Mutations in a minibinder against ribosomal protein bS6

The binder covered a face of bacterial small ribosomal subunit protein bS6 made of beta strands and adjoining loops, where aromatic and aliphatic side chains lay among charged ones. It was an 85-residue minibinder, and it met this surface with its third and fourth helices and the loop between them.

Target sequence: MANNYETLVLLSPELAEDNRKEILSNLTSIVDREGGTMVETDDWGMRQLAYPVEKQTRGYYVRLVYTAPGALVAELERNIRITDGIYKFMTVKLAA

Starting binder sequence: PSDKEAVEMLKRKLKKAVEAIAKGSKKKEKDAEELVEGIREFKNNEKVRIKILAEMRKEVKKRRGGKEFIDLVEVYVGALEAVQE

A model of the two together, with the target as the first chain:
Amino acid sequence: MANNYETLVLLSPELAEDNRKEILSNLTSIVDREGGTMVETDDWGMRQLAYPVEKQTRGYYVRLVYTAPGALVAELERNIRITDGIYKFMTVKLAA
Amino acid sequence: PSDKEAVEMLKRKLKKAVEAIAKGSKKKEKDAEELVEGIREFKNNEKVRIKILAEMRKEVKKRRGGKEFIDLVEVYVGALEAVQE
């Protein structure tokens, strides 16, 4: 059974645009190949952080919105954890 | 409280937090903390959790490009962390 999810990622401000695109492309390819469907990539952009993360006062937020079985979410998060340049991530289930 | 009552209570806390951020009030951190703690109390109630997070996303999207955006994003991040615990 597939559900709607959001994964919010915080990317290093030091990444070049092409590197951010490559990271995000890798994440969306995981969603596709693991049986999910991307709904939206919502780019919240480079923002000043309220407190430093990894000694940075800025960060780049992107919301990934997708439909997926629960097992896909675990695989996506595993890949995020090992991705250099992603400082933080959070996944929540959305309304159907 | 009922799910509807809980959501309405949390929406009032959200309104207070949004207003404090918009005014640059010294109370903005306190009001944000009260909202997040209220959300944590209902983390195991899927209906309440989903609804209040959706309301928070609406507030964040309304302020895209504005000065309040970063503060609201931080409150939203805090709420996400609270429900992940």

All structures and outcomes here were computed, so they describe predicted binding rather than measurements. Each step made one mutation in the working design, the best binder up to that point.

The first step was Q84L, near the end of helix 4, where the glutamine had hydrogen bonded to the backbone of target T91. Predicted binding improved, and the mutation was kept. The leucine rested against target M90 and V92, while binder E81 lost its contact with M90. Covering those hydrophobic side chains was probably worth more than the hydrogen bond.

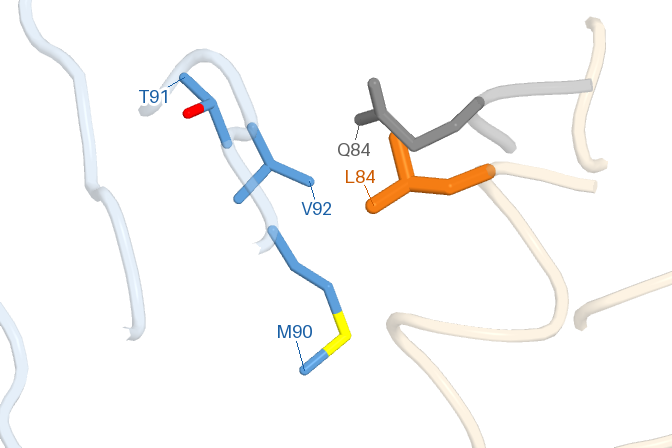
Q84L beside target M90, T91 and V92, with the old side chain gray, the new one orange and target residues blue. Here and below, any dashes link polar atoms that lie close in one sampled model; a bond that most other predictions lack is treated as absent in the text.

Next came E74N in helix 4, replacing a glutamate that by then only grazed target A50. This was predicted to be advantageous and joined the working design. The asparagine made only glancing contact with target Q48, L49 and A50. A shorter, neutral side chain may have suited that spot, though the contacts at this stage did not explain the gain.

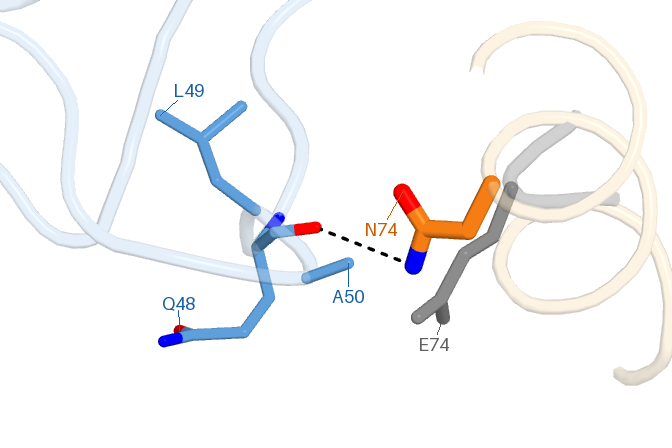
E74N with target Q48, L49 and A50.

Y76F removed the hydroxyl from a helix 4 tyrosine that hydrogen bonded to target E6 and lay against both E6 and W44. Predicted binding was sharply reduced, so tyrosine stayed. Phenylalanine retained only the W44 contact, and binder R57 now pressed against E6. The hydroxyl's bond to the carboxylate therefore appeared to be an important anchor.

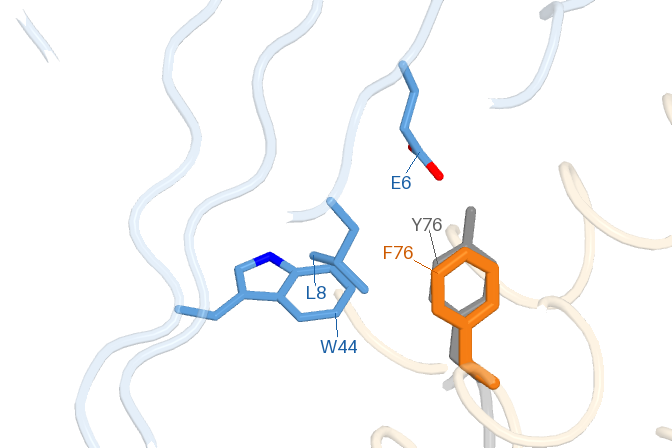
Y76F with target E6, L8 and W44.

R49Y changed a helix 3 arginine that had no consistent contact with the target. Predicted binding was essentially unchanged, and the mutation was not taken forward. The tyrosine found no lasting partner either, as one would expect outside the interface.

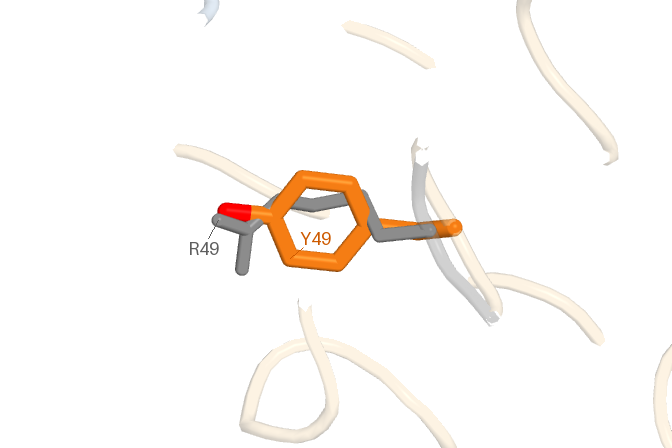
R49Y, with no target residue near enough to draw.

V73A shortened a helix 4 valine that sat against target W44. The mutation was expected to hurt badly and was dropped. Alanine still touched W44; elsewhere, binder I70 gained contact with target R47, and binder E81 lost contact with target Y51. A lone methyl group probably filled too little of the space beside the tryptophan.

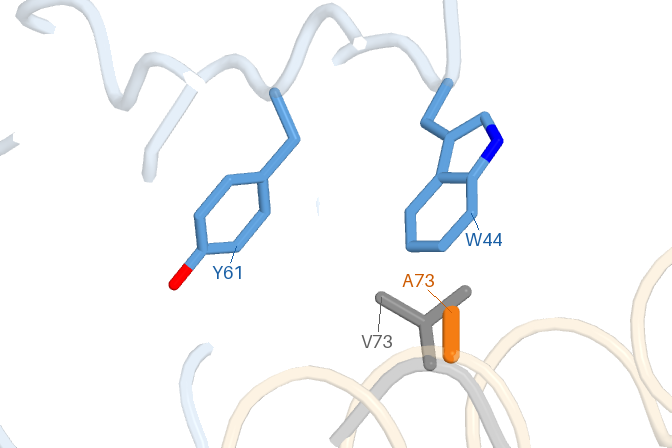
V73A with target W44 and Y61.

One helical turn along, V77I enlarged a valine in contact with target Y61. Predicted binding fell, and valine was retained. Isoleucine met the same tyrosine and gained no new partner. Its extra carbon may have crowded the site, but the contacts gave no clear cause.

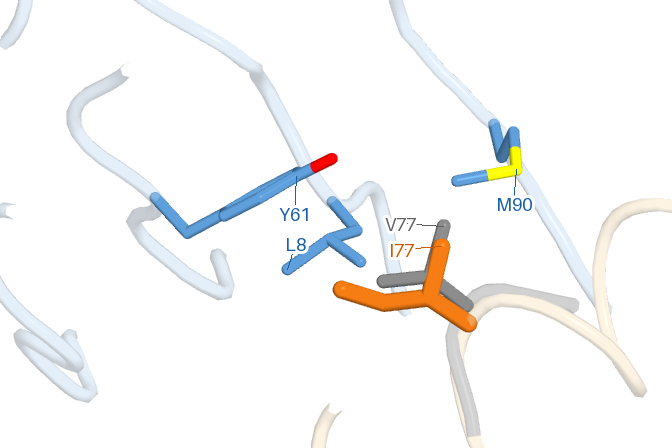
V77I with target L8, Y61 and M90.

F69Y added a hydroxyl to the helix 4 phenylalanine that lay against target W44 and R47. It was predicted to be damaging and was set aside. Tyrosine kept R47 but lost W44, suggesting that accommodating the polar group drew the ring away from the tryptophan.

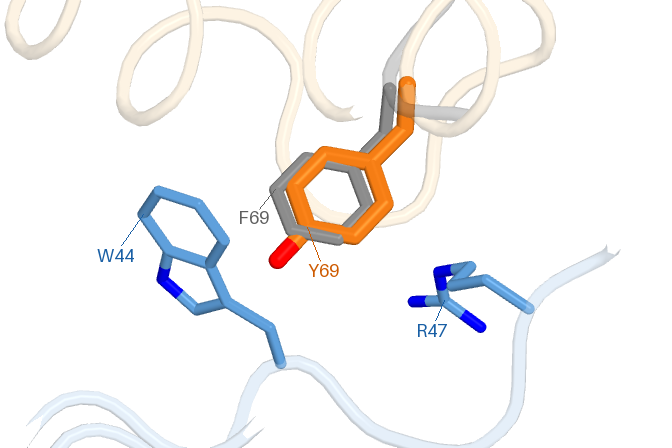
F69Y with target W44 and R47.

Y76K returned to the tyrosine that bonded to target E6 and leaned on W44. Predicted binding dropped steeply, and the working design stood. The variant could not be placed on the target with confidence, so its contacts were unknown. Lysine could in principle pair with a glutamate, but charge apparently could not replace a rigid ring bearing a hydroxyl.

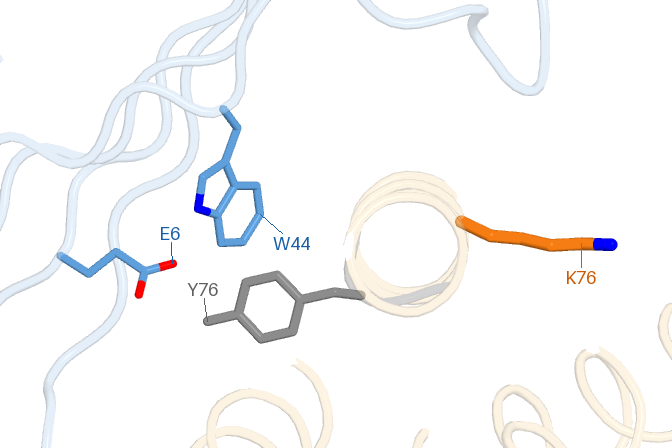
Y76K laid onto the earlier design's pose, with target E6 and W44.

F69L put an aliphatic side chain in place of the ring touching target W44 and R47. This was expected to hurt, and phenylalanine remained. Leucine contacted only R47. Binder R64 also lost its salt bridge to target D42 and its hydrogen bond to the D43 backbone, while binder K61 took up a bridge to D42. Both replacements at position 69 had given up W44, which pointed to that contact as the phenylalanine's contribution.

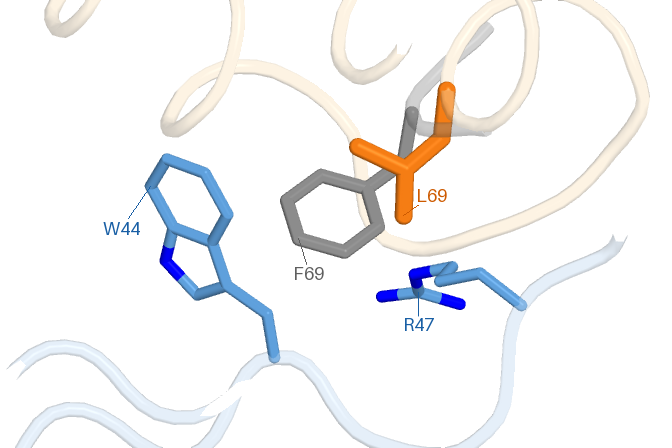
F69L with target W44 and R47.

N74I replaced the asparagine that brushed target Q48, L49 and A50. The mutation was predicted to be severely damaging and was rejected. No reliable pose emerged, leaving the cause uncertain. A branched hydrophobic side chain may have been a poor match for the polar backbone along that stretch of the target.

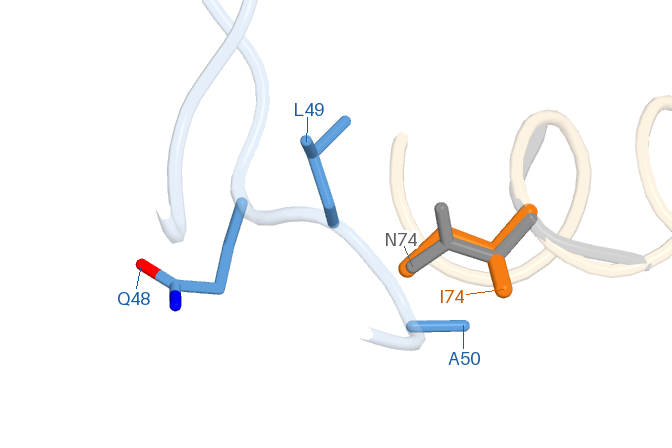
N74I laid onto the earlier design's pose, with target Q48, L49 and A50.

In helix 3, L53M altered a leucine that just reached target V92. Predicted binding was reduced, so leucine stayed. Methionine made no persistent contact with the target. So faint a lost contact hardly explained the result, although leucine may also have helped to seat the binder's own helices.

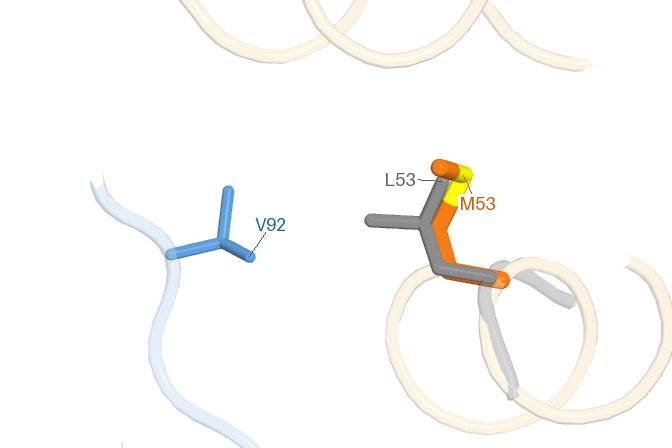
L53M with target V92.

I70N exchanged a helix 4 isoleucine that only skimmed target R47 and Q48. Predicted binding improved greatly, and the mutation entered the working design. Asparagine settled against both residues and hydrogen bonded to the Q48 backbone, while binder V77 gained contact with target M90. The small amide probably satisfied an exposed backbone group that isoleucine could not.

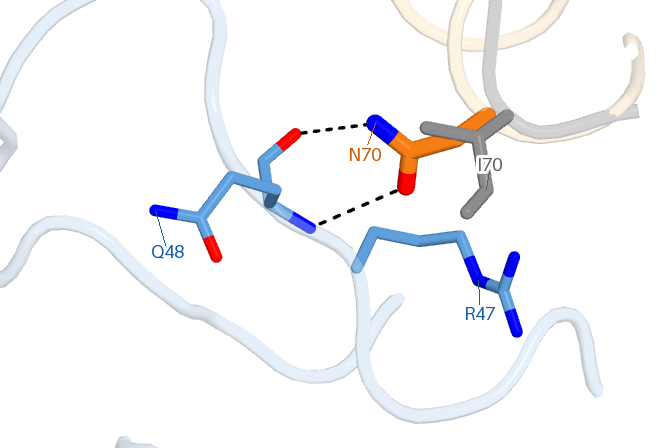
I70N with target R47 and Q48.

R57M removed a helix 3 arginine that formed a salt bridge with target E6 but also lay near the positive charge of target R63. The swap was predicted to be tolerated, with no real gain, and arginine was kept. Methionine lay against target W44 and R63, while packing was lost between binder N70, V73 and V77 and target Q48, R47 and M90, respectively. New packing and relief of repulsion may have offset these losses and the missing bridge.

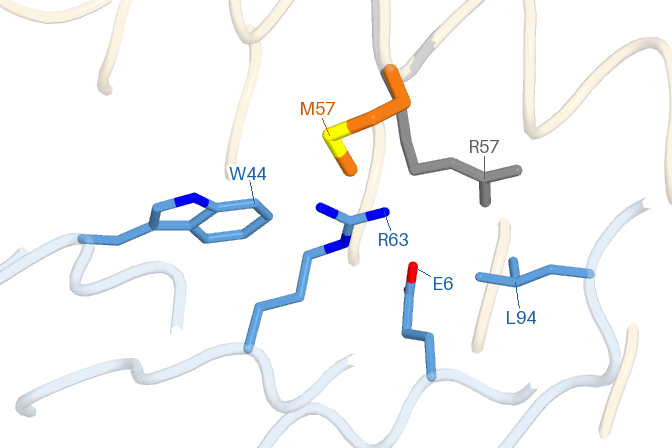
R57M with target E6, W44, R63 and L94.

E46D shortened the helix 3 glutamate that paired with target K93. Predicted binding stayed about level, and the working design was left alone. Aspartate held no stable contact, and binder I50 came away from target L94. These peripheral interactions seemed to contribute little.

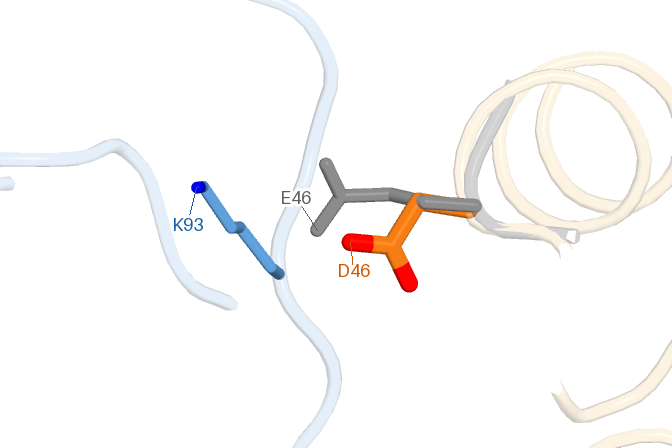
E46D with target K93.

N70Y put a large ring in place of the asparagine that touched target R47 and Q48 and bonded to the Q48 backbone. It was expected to hurt a great deal and was discarded. Tyrosine lay against R47 and made a backbone hydrogen bond with it, but both Q48 interactions were gone. As with isoleucine, the likely shortcoming was the missing bond to Q48.

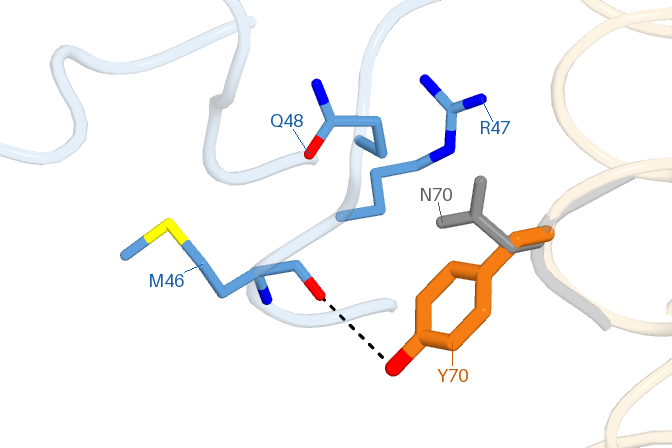
N70Y with target M46, R47 and Q48.

V73M lengthened the valine that now contacted target W44, R47 and Y61. Predicted binding was much the same, so valine remained. Methionine reached the same partners, although binder N70 lost contact with R47. Taken with the alanine result, this suggested that the position needed a minimum of hydrophobic bulk and could accept more.

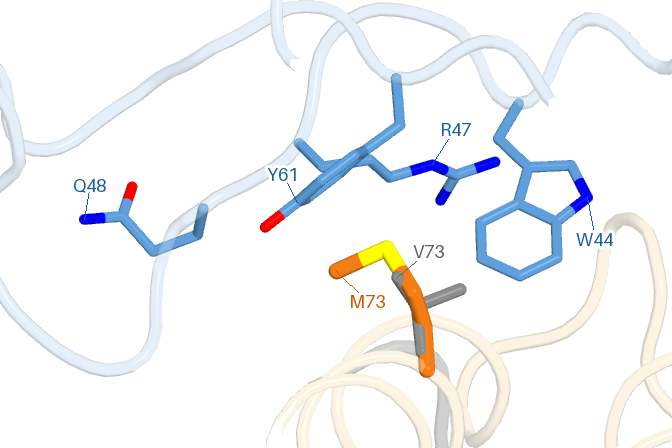
V73M with target W44, R47, Q48 and Y61.

The best design overall was I70N+E74N+Q84L. Its predicted binding was greatly improved over the start, and its interface was modelled with confidence. In that complex, binder N74 joined N70 in hydrogen bonding to the backbone of target Q48, offering a plausible reason for the earlier gain from E74N.

Final binder sequence: PSDKEAVEMLKRKLKKAVEAIAKGSKKKEKDAEELVEGIREFKNNEKVRIKILAEMRKEVKKRRGGKEFNDLVNVYVGALEAVLE

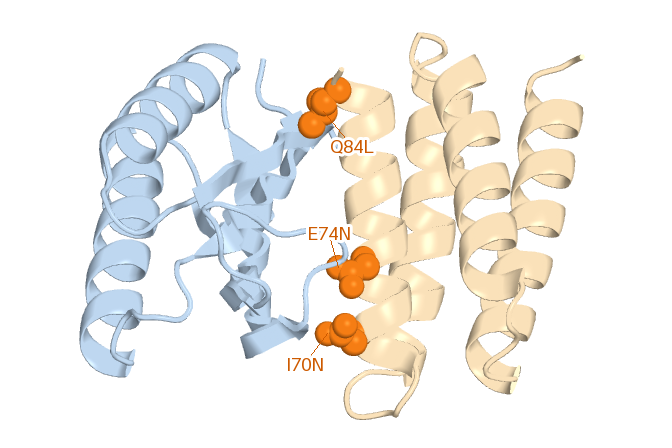
The whole final complex, with the target pale blue, the binder pale orange and the side chains that differ from the start as orange spheres.

Against this surface, the predictions favored an interface carried mainly by helix 4. They preferred small amides at binder positions 70 and 74, facing the backbone of target Q48, and tyrosine at 76, with its hydroxyl on target E6 and its ring on W44. They also favored phenylalanine at 69 and valine or methionine at 73 around target W44, valine at 77 against target Y61, and leucine at 84 over target M90 and V92, beside the unvaried binder L80. In helix 3, leucine was preferred at 53, whereas 46, 49 and 57 tolerated the replacements tried. The changes to avoid were bulky hydrophobic residues at 70 or 74, loss of the tyrosine at 76, a smaller side chain at 73, isoleucine at 77, and replacements at 69 that gave up the target's tryptophan.